How does a small helical protein hold on to a surface where greasy and charged groups sit side by side? The site considered here mixes proline, leucine and tryptophan with histidine, glutamate and basic residues. A binder has to cover the nonpolar patches without leaving the charges around them stranded, cut off from water and short of a partner.

The target is a RimJ/RimL family protein N-acetyltransferase from Laceyella, or possibly one domain of it: MHIRPVKHTDADMLFTFFEQLDRETNFLLFEPGERNPSRQRQEIRLQQILESNSERMWVVTDEQRISGYLGLRRGNVHRNRHAAIIAMGLLQSCCGQGWGAKLLQHAESWARGHQIHRLGLTVMTHNERALRLYQKQGFVIEGLQKDSLLVNGTYVDEYLMAKILT

The starting design is a 77-residue minibinder: SRMEELKRKMRELLAEYPEERLREAAKDPALLKEAMKRFYDMLYEIMELETEPGVMLDEEYRRLADRAREVARRLRQ

Backbone model:
Amino acid sequence: MHIRPVKHTDADMLFTFFEQLDRETNFLLFEPGERNPSRQRQEIRLQQILESNSERMWVVTDEQRISGYLGLRRGNVHRNRHAAIIAMGLLQSCCGQGWGAKLLQHAESWARGHQIHRLGLTVMTHNERALRLYQKQGFVIEGLQKDSLLVNGTYVDEYLMAKILT
Amino acid sequence: SRMEELKRKMRELLAEYPEERLREAAKDPALLKEAMKRFYDMLYEIMELETEPGVMLDEEYRRLADRAREVARRLRQ
Repeated sequence: MHIRPVKHTDADMLFTFFEQLDRETNFLLFEPGERNPSRQRQEIRLQQILESNSERMWVVTDEQRISGYLGLRRGNVHRNRHAAIIAMGLLQSCCGQGWGAKLLQHAESWARGHQIHRLGLTVMTHNERALRLYQKQGFVIEGLQKDSLLVNGTYVDEYLMAKILT
Repeated sequence: SRMEELKRKMRELLAEYPEERLREAAKDPALLKEAMKRFYDMLYEIMELETEPGVMLDEEYRRLADRAREVARRLRQ
């Protein structure tokens, strides 16, 4: 497997990947079926990403399947264009093999080349694997959002984390 | 360099799609599909180059890449 930017022709693979990802874990924002209602909408979303100079997505793939992703969105106004928010996910079969770190390194390299000074994210406080990964990559906890998500009938806290790029 | 080669490709693609041809493509589904494919293939090359560690992009590259993105957005709408 390897990492590359997303292609507009990845819509089917990416749709299948997100369907599986959202079934495998409760650590991400979306319940199964909520993220994307159709393959057509996934294609439009990819076209929008490719047209943008403020959004990016990288995938972990063997060109037959997508097994991981990282999405990046930079601020859309002058006061916050120096900052970007990231989200990432790996299928369980892809975890523990260094792909998360590699995805973060690709995003950081792109961010540094585009005058982004700050990368931010949120993570559920009990997601120990993700916390270890982000801390190893230089992200620090900046705050706690109490009861920011309702997951299977239980309120869950999130950490706000960031990495300052110098 | 990859940047100089990509700039040349961007100049050539944009020259093939002057304003009148963009208007023609907007009215013809087959021409629109062909134009969109060519521009999205170009946008992928742009994204791939920009992911390279330490790449330095000059002002002409930025103008060409922004124009290519603008044309793709127009064709989709």

All structures and binding effects here are computed, and none comes from an experiment. Each design is one mutation of the incumbent, the best binder so far, and is compared with it. Mutations always refer to the binder.

Q: A72, in the binder's fourth helix, only grazes target E51. What does A72N do?

A: The predicted effect is strongly negative, and the model cannot place the binder reliably. A larger polar group may fit poorly here, though so light a contact does not explain so large a loss.

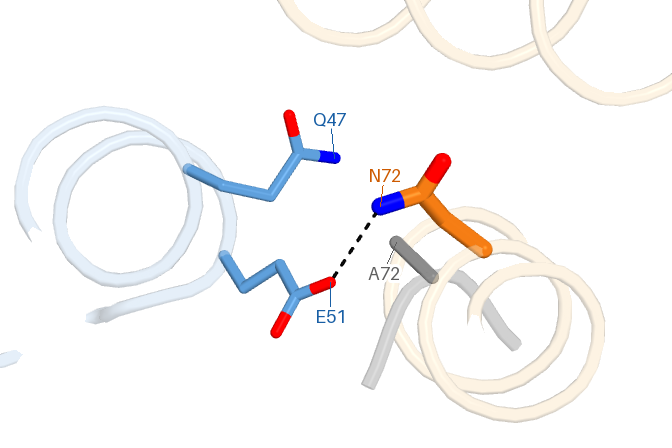
A72N beside target Q47 and E51, with the old side chain gray, the new one orange and target residues blue. Throughout, dashed lines are the polar contacts of just the one model drawn; the text follows the consensus of the predictions, so the two can differ.

Q: Binder E50, in the third helix, makes a salt bridge with target R56 and rests against target H114, with a hydrogen bond. How does E50Y fare?

A: It ranks far lower, with no dependable binding arrangement. Tyrosine has no charge to offer the arginine, which is probably part of the cost.

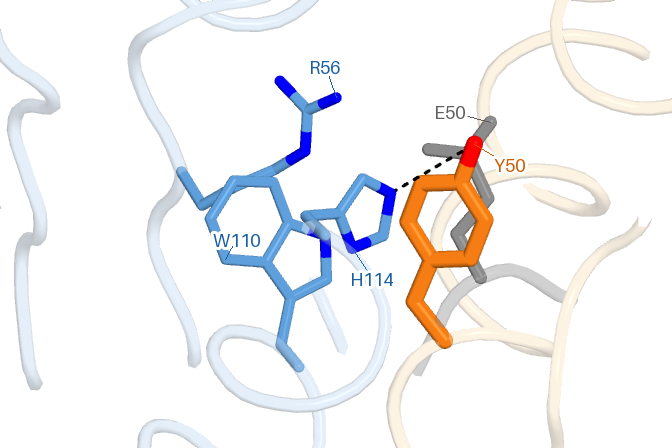
E50Y with target R56, W110 and H114.

Q: L57, in a binder loop, just brushes target H114. What about L57K?

A: This design is predicted to bind better and becomes the incumbent. The lysine makes no lasting contact, but binder M56 now lies against target H114. Binder E50 loses its hydrogen bond to that histidine, and binder T51 lets go of target W58 and H106. The benefit seems indirect, perhaps from the loop resettling around a more water-friendly residue.

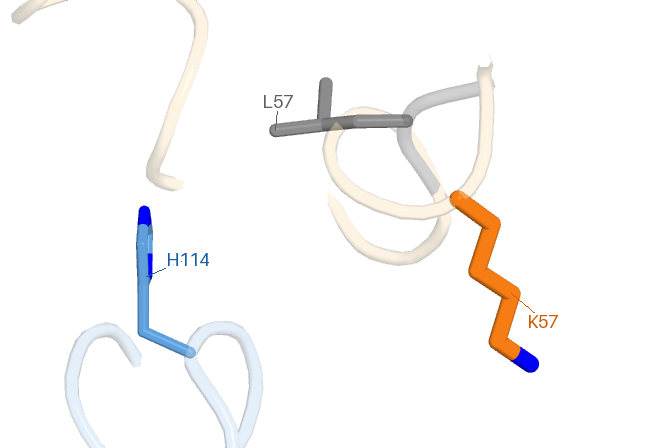
L57K near target H114.

Q: M47, in the binder's third helix, lies against target P5, L50 and R56, with a backbone hydrogen bond to R56. What happens with M47E?

A: The ranking hardly moves, and the incumbent stays. Glutamate touches the same three residues and forms a salt bridge with the arginine, while binder T51 reaches target W110. The cost of partly burying a charge may cancel the gain.

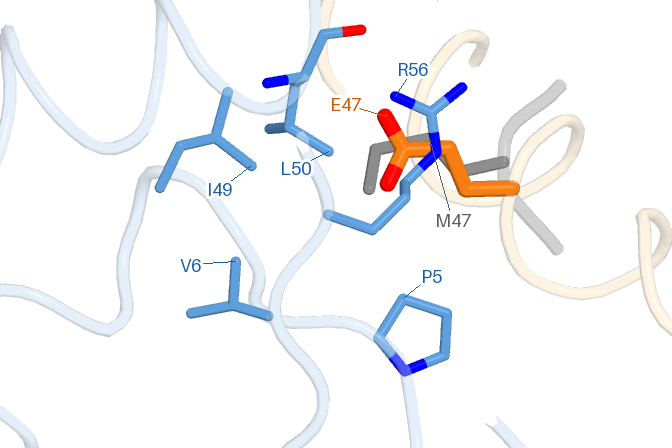
M47E among target P5, V6, I49, L50 and R56.

Q: A25, in the binder's second helix, has no regular contact with the target. Does A25V matter?

A: The predicted effect is neutral, and alanine stays. Valine makes no lasting contact either, which likely explains the indifference.

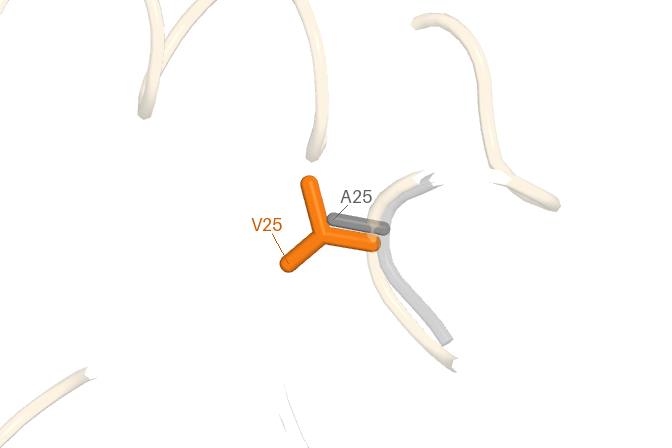
A25V, with no target residue near enough to draw.

Q: Y44, in the binder's third helix, covers target P5, V6 and K7. What comes of Y44R?

A: It is predicted to bind much worse, and no trustworthy complex emerges. Arginine plausibly makes a poor cover for nonpolar surface, and it brings positive charge near target R4 and K7.

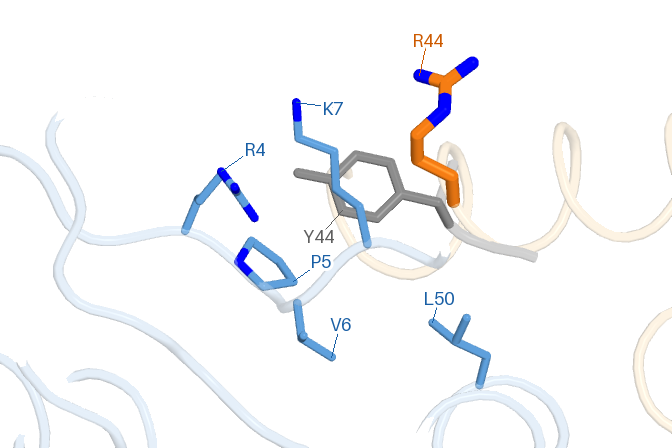
Y44R with target R4, P5, V6, K7 and L50.

Q: Binder M47 still meets target P5, L50 and R56. How does M47Y compare?

A: It ranks about level and is not kept. The tyrosine retains those neighbors, reaches target M57 and W58, and hydrogen-bonds to the M57 backbone. Extra contact, it appears, need not improve a design.

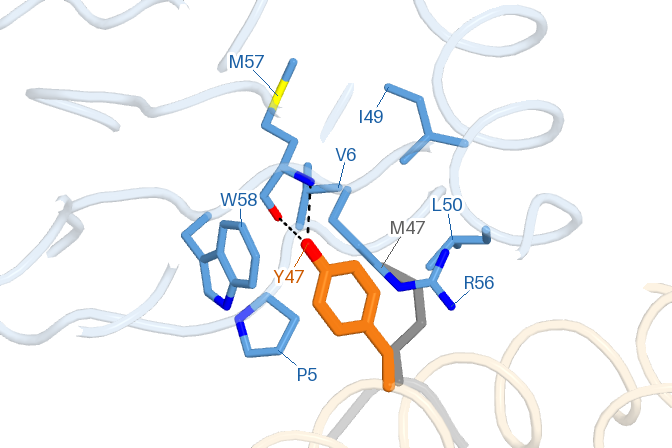
M47Y with target P5, V6, I49, L50, R56, M57 and W58.

Q: In the incumbent, binder E50 pairs with target R56. What does E50P do?

A: The predicted effect is negative. Proline has no lasting hold on the target, and binder L43 loses target L50, although binder E48 and T51 pick up target P5 and H114, respectively. Like tyrosine, proline removes the salt bridge, the likely common cause. It may also disturb the end of the helix.

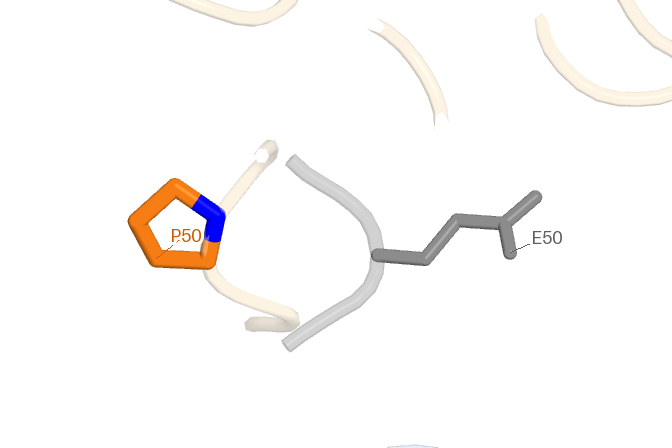
E50P, with the old binder overlaid on the new pose and no target residue near enough to draw.

Q: Binder A72 sits at the fringe of target E51. What about A72R?

A: The design ranks lower. Arginine forms a salt bridge with target E51 and a hydrogen bond to target Q47, but binder Y40 loses its contacts with both. New hydrogen bonds from Y40 to target H8 and from binder Y44 to the target P5 backbone apparently do not compensate. Together with the asparagine result, this suggests that larger residues here crowd their neighbors.

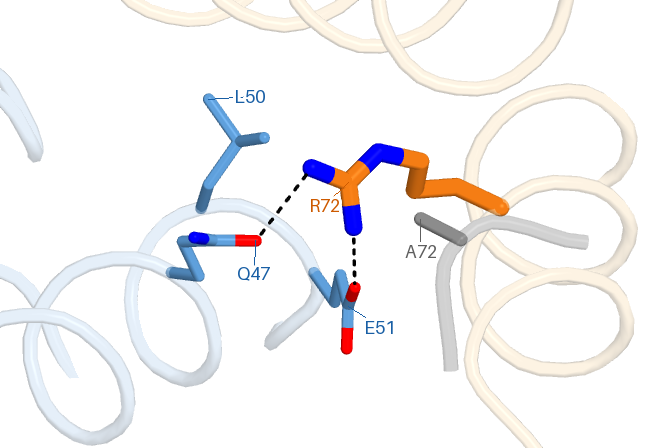
A72R with target Q47, L50 and E51.

Q: E48, in the binder's third helix, lightly touches target P5 and R56. How does E48R fare?

A: The predicted effect is positive, so the incumbent now carries L57K+E48R. The arginine settles against target P5, and binder T51 gains target W110. The long side chain may cover the proline ring better, as no new salt bridge appears.

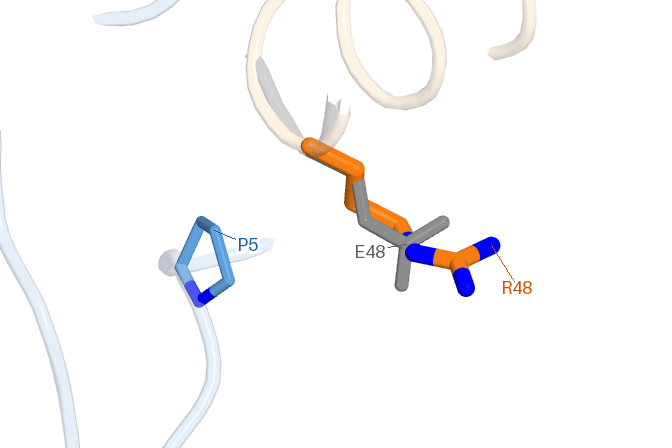
E48R beside target P5.

Q: L43, in the same binder helix, nestles against target L50 and E51. What follows from L43E?

A: It ranks far lower, and the binder's placement becomes uncertain. The mutation probably costs twice, removing a leucine-to-leucine contact and setting a negative charge beside the target's glutamate.

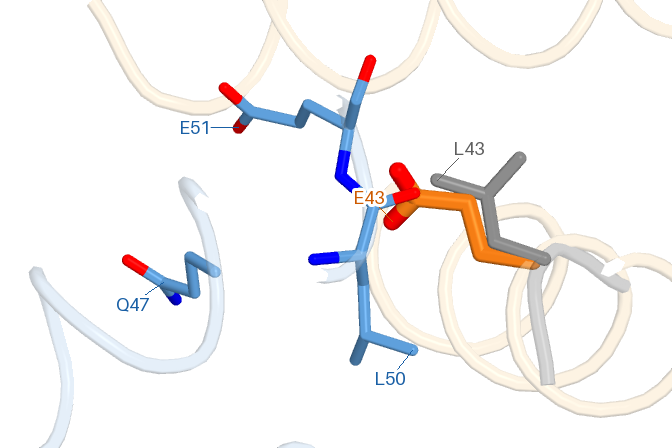
L43E overlaid on the earlier design's pose, with target Q47, L50 and E51.

Q: Binder M36, earlier in that helix, skims target Q47. What does M36L change?

A: Predicted binding is much the same, and methionine stays. Leucine has no persistent target contact, so the original touch seems to count for little.

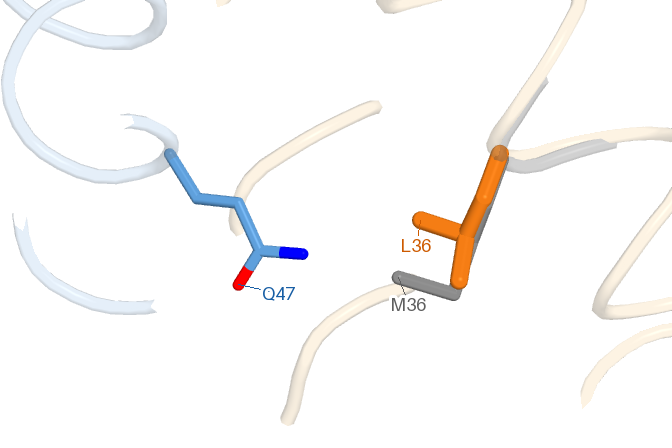
M36L near target Q47.

Q: Binder Y44 lies over target P5, V6 and K7. What about Y44L?

A: It ranks alongside the incumbent without replacing it. Leucine meets target K7, H8 and L50 instead, and binder R48 loses target P5. Set against arginine, this suggests that the position needs uncharged, hydrophobic bulk more than a ring.

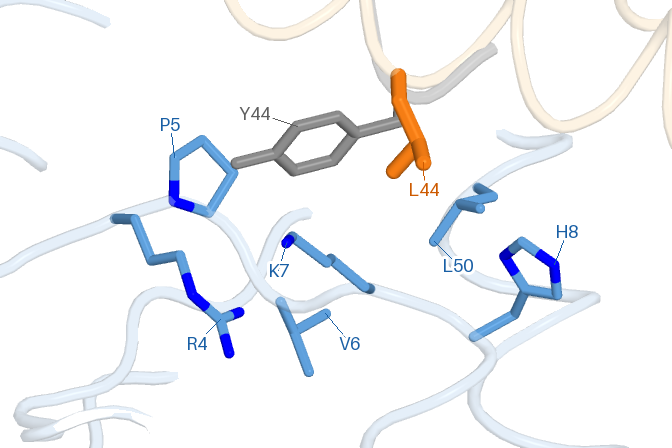
Y44L with target R4, P5, V6, K7, H8 and L50.

Q: Y40, also in the binder's third helix, spans target H8, Q47, L50 and E51 and hydrogen-bonds to E51. How does Y40Q do?

A: The predicted effect is heavily negative. Glutamine keeps only target H8, presumably because it cannot supply the ring's broad surface.

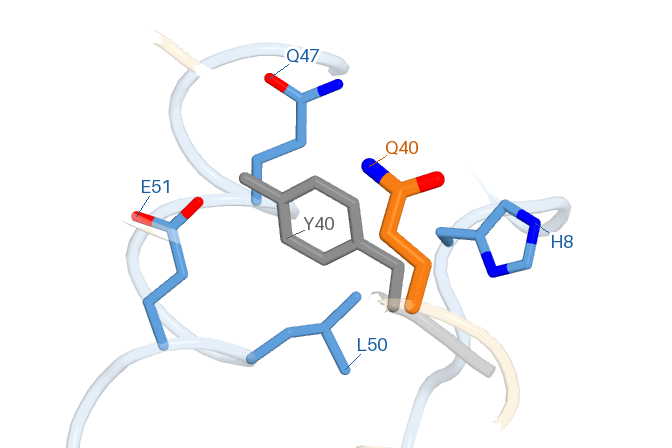
Y40Q with target H8, Q47, L50 and E51.

Q: What if that tyrosine, with its four target neighbors, is mutated by Y40T?

A: This too is predicted to bind worse, though less severely. Threonine touches target H8 and hydrogen-bonds to target Q47. Binder Y44 trades target V6 for L50, and binder R76 leaves target Q47. Both replacements lose the ring and its bond to target E51, which likely explains why both suffer.

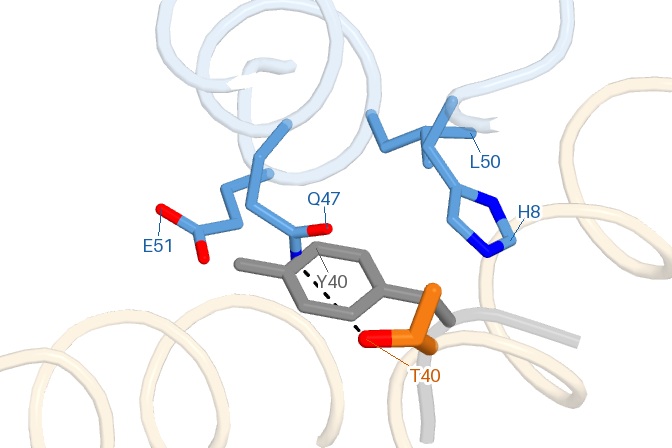
Y40T with target H8, Q47, L50 and E51.

Q: Binder M47 rests on target P5, L50 and R56. What is the effect of M47A?

A: The design ranks higher and becomes the incumbent. Alanine keeps target P5 and R56 but gives up L50. Binder Y44 exchanges target V6 for R4, and binder D66 and R69 both gain hydrogen bonds to target N53. Since glutamate and tyrosine brought no gain, a small side chain may be what lets the helices seat more comfortably.

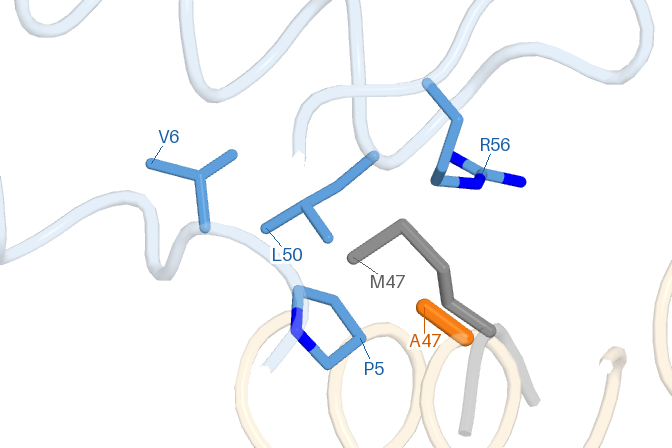
M47A with target P5, V6, L50 and R56.

The best design overall, L57K+E48R+M47A, is predicted to bind far better than the start, with a confidently modelled interface: SRMEELKRKMRELLAEYPEERLREAAKDPALLKEAMKRFYDMLYEIARLETEPGVMKDEEYRRLADRAREVARRLRQ

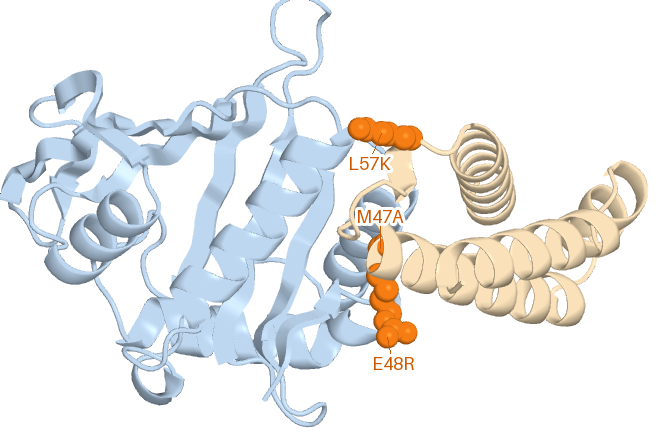
The whole final complex, with the target pale blue, the binder pale orange and side chains that differ from the start as orange spheres.

So what does this target want? The predictions favor a third helix with tyrosine at binder position 40, spanning target H8, Q47 and E51, a hydrophobic residue at 43 against target L50, and tyrosine or leucine at 44. They favor glutamate at 50 to pair with target R56, alanine at 47, arginine at 48 over target P5, and lysine at loop position 57.

In the final model, binder T51 and M56 cover the patch around target W110 and H114. From the fourth helix, R69, R73 and R76 gather around target E51, while D66 and R69 engage target N53. None of these was mutated, so their individual worth is untested.

The predictions argue against an acid at binder position 43, arginine at 44, smaller polar residues at 40, loss of the charge at 50 and enlargement of A72. An added salt bridge or hydrogen bond is not enough by itself, especially when it displaces a neighbor's contacts.